Q: What is the target, and where is its site?

A: It is an N-acetyltransferase domain-containing protein from Bacilli. The site spans helices, strands and loops, mixing hydrophobic patches with acidic residues. All structures and outcomes here are computed, not measured, so real binding may differ.

Q: The target sequence is: MLNNRIAEKVDYTNVIDIWDRSVKATHHFLSEEDKDFYQNIIPNFFEEVELMLWYDDEALIGFSGVDGQELVMLFLDPQFIGKHYGTRIIDWLKMNRNINSIDVNEQNENALKFYLKQGFEIDSRSEKDGFDKPYPILHLKNISV

The starting 65-residue minibinder is: MTEEEKERAFLISILEQLADRMEGPAIRETRAVIANPEVTVEELRQYVKKVFKDLGKVLNKFRIQ

Structure prediction before any mutation:
């Protein structure tokens, strides 16, 4: 059964572990030095968002971060990808947290397709990401809510 | 050092390290925030939060389906 809870500081090690496995599976361009930096600094962001852990029974599936109505993070442990957990998590967040905005890299076609299927629409586009690197960002909105 | 001054120094340290991973105007904007003595600790905290949200989007190249 899919369930969730608010993460506490004792949980941050597990969150970082999921993040690390996800990054290793998908982020070949990051140096070991950059990975170490991000691992050491990202817990400071956990304090600034509503960080939730997601479980199927006892199995930790992933985590989400919400700031107001914006979904700012959604990471799944790689072993649970492709099993519709992302859809179920988004449905819950729409209903229970009224999320209505998501930013996604234009080049991340799979994530874009996923969010469009969830009822989000492209609202606007930035040519560069927030670090001013040449990676366009699509700003998605959920107009029906 | 007061607790506020300790937090300010910590937030600036975070922003300096994040700026090393930025390009173009983002570097200049971030360093301007670091250098501005009129920016409050609360404003620094909100700016760090904004930068982390951008970082999360950069690093959130996952498979979520």

Each trial mutates the parent sequence, the best binder so far. The first is E23Q with N60D. Binder E23 bonds backbone to backbone with target F131 and touches K133; binder N60 grazes target M73 and N108. Do these mutations weaken predicted binding?

A: Yes, and the variant cannot be placed reliably. Both alter charge, but their effects cannot be separated. The parent sequence stays, as it does unless a trial improves on it.

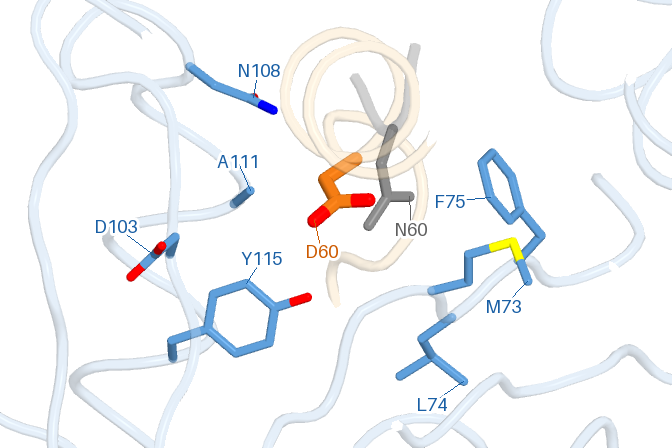
N60D near target M73, F75 and N108, with the old side chain gray, the new orange and target residues blue. Only one of the repeated predictions is pictured each time, with dashes for its possible hydrogen bonds; some don't hold up in repeat predictions, and the text doesn't count them.

Q: Binder L18 rests on target F37 and I41, and D54 on target G130 and F131. What affinity change is expected for L18N with D54N?

A: A large decrease, with no dependable pose. Putting polar asparagine against a hydrophobic patch may contribute.

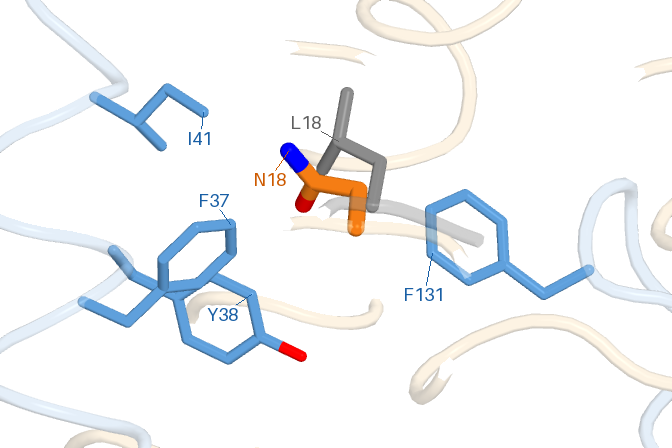
L18N overlaid on the earlier pose, near target F37 and I41.

Q: Binder V51 touches target F131, and F52 target I41, N44 and F45. Compared with the parent sequence, does V51L with F52M improve binding?

A: No, predicted binding is on a par. Leucine keeps target F131 and methionine meets I41, I42 and F45, so similar hydrophobic groups seem tolerated.

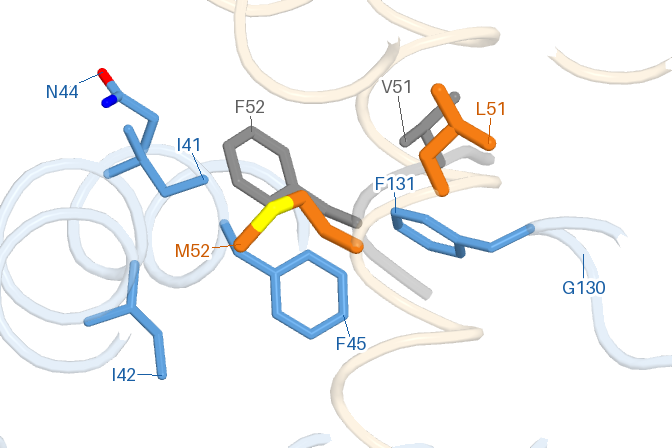
F52M and V51L beside target I41, F45 and F131.

Q: Binder Q17 and R21 lie against target F37, and R21 forms a salt bridge with target D34. Say whether Q17F with R21H raises binding.

A: It doesn't; predicted binding falls and the pose is uncertain. Shorter, mostly neutral histidine probably cannot maintain the bridge.

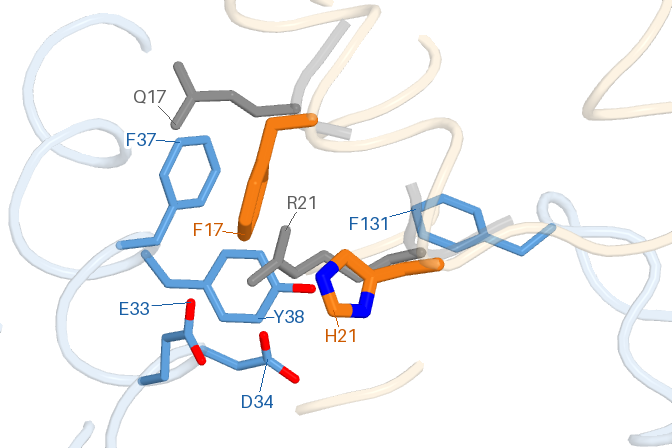
R21H and Q17F beside target D34 and F37.

Q: Binder M22 contacts target F131, and L59 target W19 and Y38. Does M22V with L59M make a weaker binder?

A: Yes, weaker in the prediction. Both residues remain hydrophobic, and without a trustworthy pose the cause is unclear.

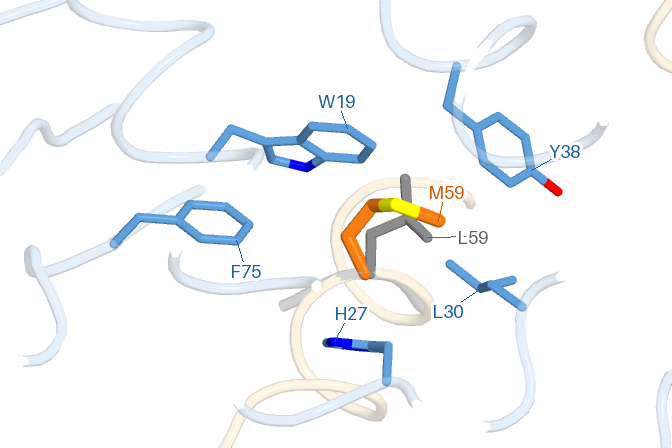
L59M overlaid on the earlier pose, near target W19 and Y38.

Q: Binder L55 sits against target Y38 and F131, while F62 brushes target T26 and N108. How should L55I with F62E change predicted affinity?

A: Hardly at all. Isoleucine keeps both aromatic partners. Glutamate finds no lasting contact, but there was apparently little to lose.

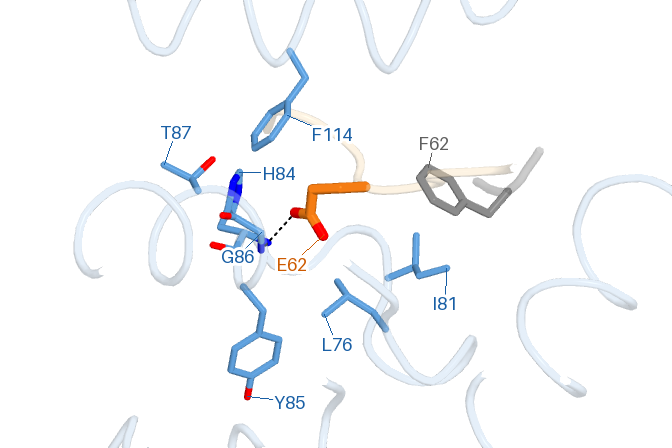
F62E near target I81 and F114, with the old binder overlaid on the new pose.

Q: Binder P25 and A26, in helix 2, touch target D132, and A26 also target F131. Does P25L with A26V improve on the parent sequence?

A: No, predicted binding declines sharply, leaving no reliable pose. The bulkier side chains may crowd this target loop.

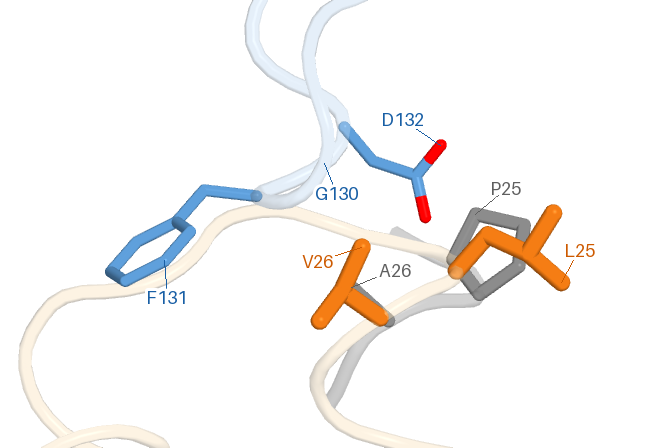
A26V and P25L overlaid on the earlier pose, near target F131 and D132.

Q: Binder G56, in helix 3, scarcely reaches target V72, and R63 touches target I81. Say whether G56F with R63N raises predicted binding.

A: It does, and both enter the parent sequence. Asparagine retains target I81, while phenylalanine reaches I42, F45, M73 and F75. Filling that hydrophobic pocket is a plausible reason, though neither mutation is tested alone.

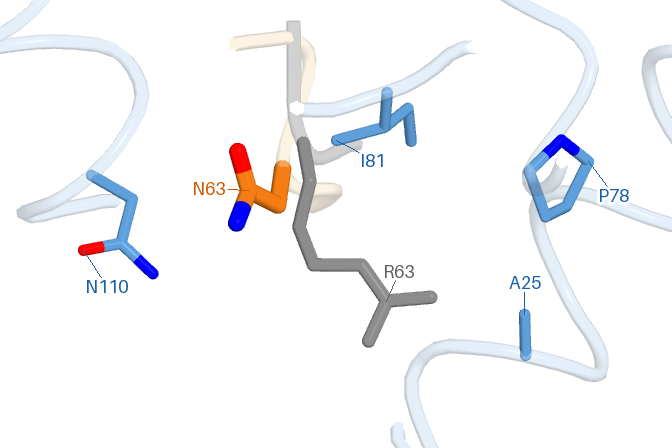
R63N beside target I81 and N110.

Q: Binder F10 and F52 share target N44, and F52 also covers target I41 and F45. Does F10Q with F52S weaken binding?

A: Yes, modelled binding is weaker. Glutamine has no stable partner and serine keeps only target F45, suggesting a cost from lost packing.

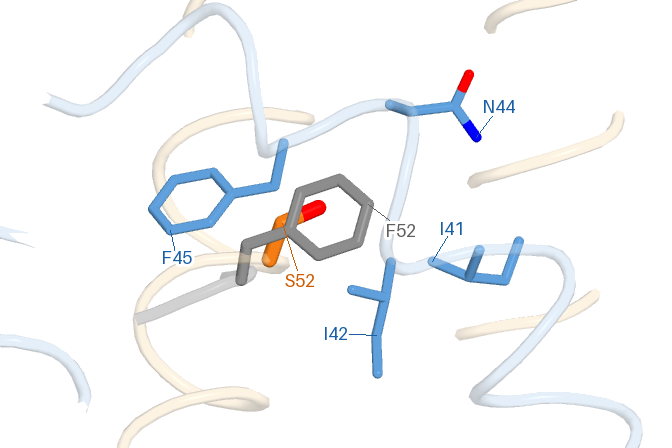
F52S beside target I41, N44 and F45.

Q: Binder L59 touches target Y38; N60 hydrogen-bonds to target V72 and N108. What affinity change is expected for L59F with N60D?

A: None to speak of. Phenylalanine adds target W19 and F75, while aspartate keeps only the N108 bond. Gain and loss may cancel.

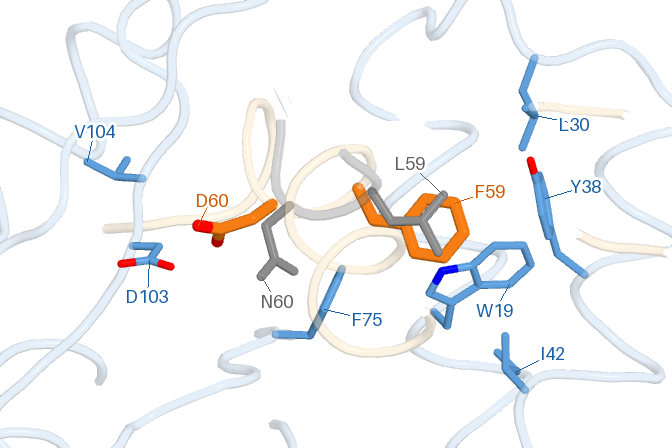
L59F and N60D near target W19, Y38 and F75.

Q: Binder R21 pairs with target D34, and K53 with target D67 and E70. Does R21M with K53H bind better than the parent sequence?

A: No, predicted binding declines. Much of the packing survives and histidine hydrogen-bonds to target D67, but the salt bridges vanish, so positive charge probably matters.

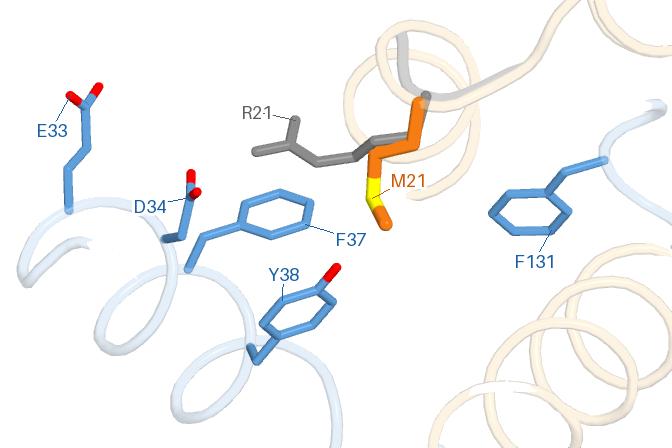
R21M beside target D34, F37 and Y38.

Q: The binder's terminal Q65 bonds to target G82's backbone and touches F114. Say whether Q65I raises binding.

A: It doesn't; computed binding is flat. Isoleucine lies against target L74, F114 and Y115, perhaps offsetting the lost bond.

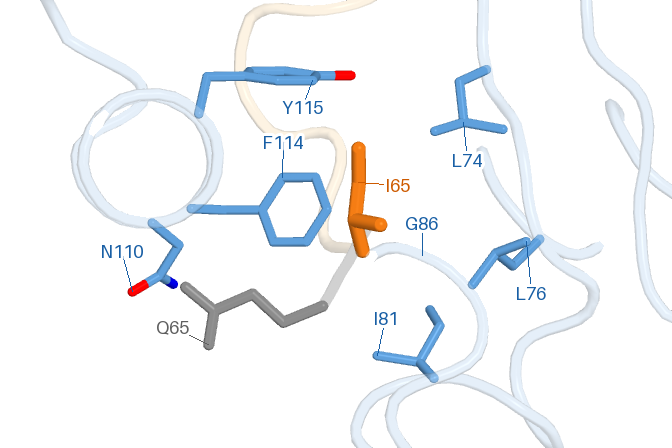
Q65I beside target L74, F114 and Y115.

Q: Binder K61, in the tail, hydrogen-bonds through its backbone to target N108. Does K61G make a weaker binder?

A: No, a stronger one is predicted, and it becomes the parent sequence. Glycine keeps that bond and pairs with target L74's backbone, while binder K57 pairs with target N105's. Added flexibility probably lets the tail settle.

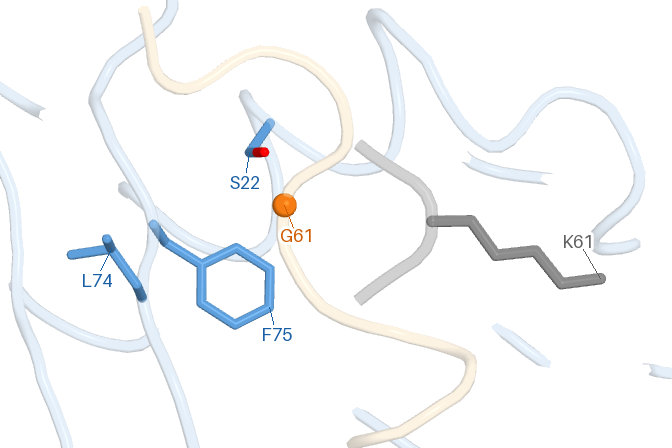
K61G near target S22, L74 and F75, with the old binder overlaid on the new pose.

Q: Binder L59 now touches target L30 and Y38, and N60 bonds to the backbones of target V72 and L74. What is expected of affinity for L59I with N60D?

A: A decrease. Isoleucine meets target W19 and Y38. Aspartate bonds to target N108 but loses V72 and L74, and binder G61 loses its bonds. Unlike asparagine, aspartate has no side-chain donor, which this tail arrangement may need.

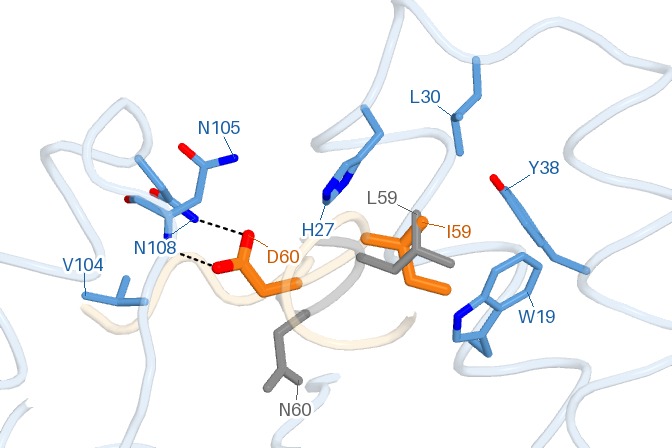
N60D and L59I near target W19, Y38 and N108.

Q: Binder D54 contacts target G130 and F131; F62 contacts target T26, H27, N108 and A111. Is D54F with F62Q an improvement over the parent sequence?

A: No, predicted binding drops steeply. The new phenylalanine keeps aspartate's partners, while glutamine only skims the target. These contacts don't settle which mutation is responsible.

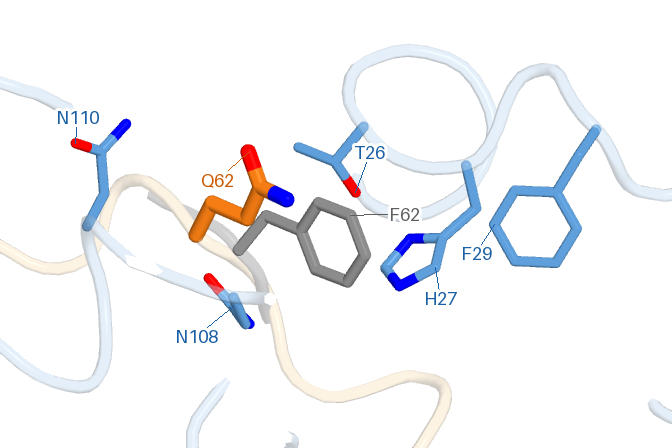
F62Q beside target T26, H27 and N108.

Q: Binder F62 has those same contacts, and I64 nestles among target L74, L76, F114 and Y115. Say whether F62E with I64L raises predicted binding.

A: It does, and both are carried forward. Leucine keeps the pocket, glutamate hydrogen-bonds to target N108, and binder N60 gains bonds to target D103 and N105. F62E earlier belonged to a neutral pair, so any benefit may depend on the surrounding tail.

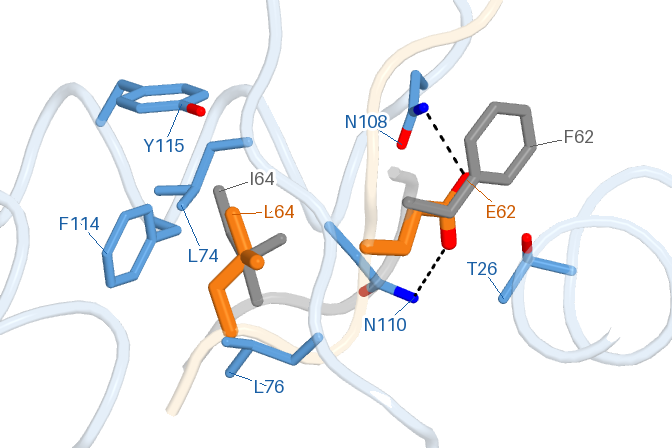
I64L and F62E near target L74, N108 and F114.

Q: Binder P25 touches target D132, and L55 target Y38 and F131. Does P25E with L55I weaken binding?

A: No, predicted binding strengthens, and both join the parent sequence. Glutamate's backbone bonds to target D132, though binder A26 loses that partner; isoleucine keeps its packing. Replacing proline frees a backbone NH, which may help, but neither mutation is isolated.

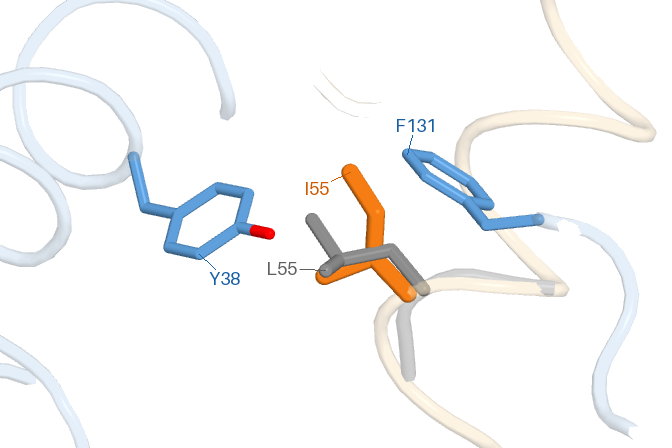
L55I beside target Y38 and F131.

Q: Binder F10 rests on target N44, and L59 on target F29, L30 and Y38. What affinity change is expected for F10R with L59D?

A: A large decrease. Arginine gains a salt bridge to target E48, but aspartate touches only V23. A charge probably suits leucine's hydrophobic patch poorly.

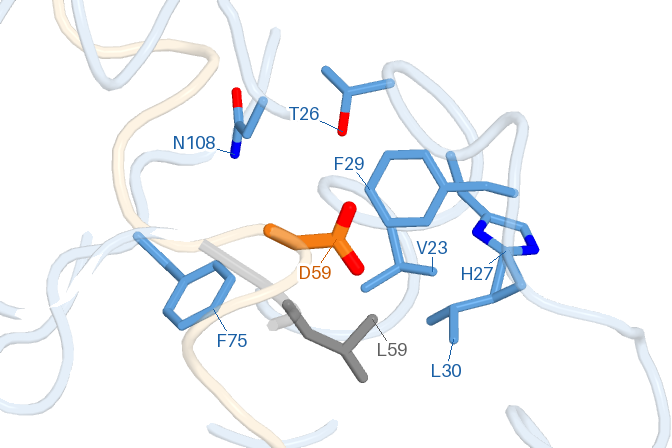
L59D near target V23, F29 and L30.

Q: Binder R21 still bridges to target D34, and L59 occupies that same patch. Compared with the parent sequence, does R21Y with L59N improve binding?

A: No, predicted binding declines greatly, and the binder shifts. Tyrosine hydrogen-bonds to target D34 and Y38, while asparagine moves to L74 and Y115. Losing the salt bridge and the hydrophobic anchor could each contribute.

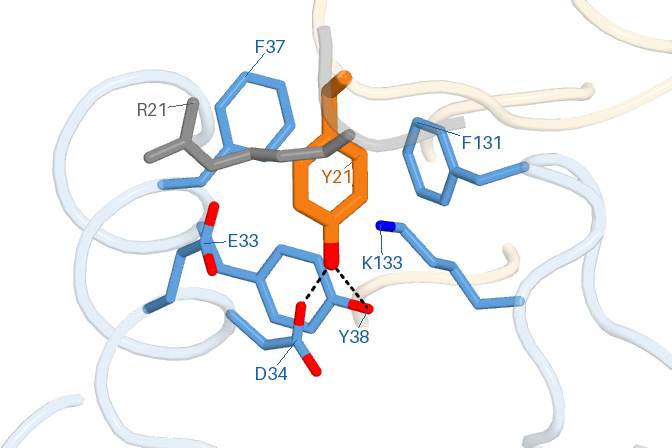
R21Y beside target D34, F37 and Y38.

Q: Which design is best overall?

A: The one carrying P25E, L55I, G56F, K61G, F62E, R63N and I64L, predicted to bind far better than the start: MTEEEKERAFLISILEQLADRMEGEAIRETRAVIANPEVTVEELRQYVKKVFKDIFKVLNGENLQ

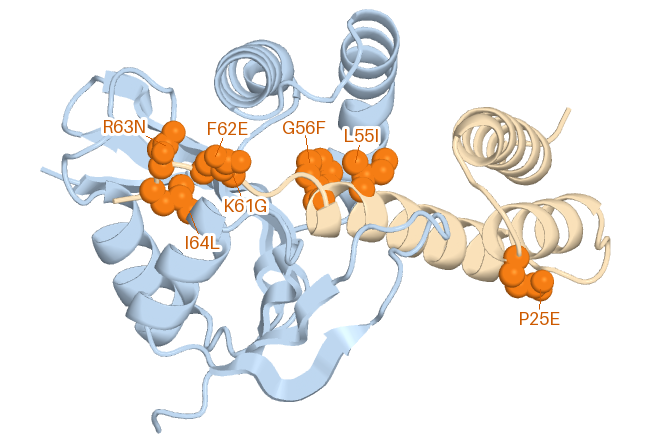
The final complex, with the target pale blue, the binder pale orange and mutated side chains as orange spheres.

Q: What does this target want from a binder?

A: The predictions favor hydrophobic anchors: binder L18 on target F37 and I41, F52 and F56 around target F45, I55 and L59 on target Y38, and L64 by target F114. They also favor positive charge at binder R21 and K53, facing target D34, D67 and E70. In the binder's tail, they favor glycine at 61 between hydrogen-bonding N60 and E62.

They disfavor polar replacements at binder positions 18, 52 and 59, loss of those positive charges, and bulkier hydrophobic residues at 25 and 26. Both variants replacing binder D54 also fare much worse. These warnings all come from paired mutations, so each remains an inference.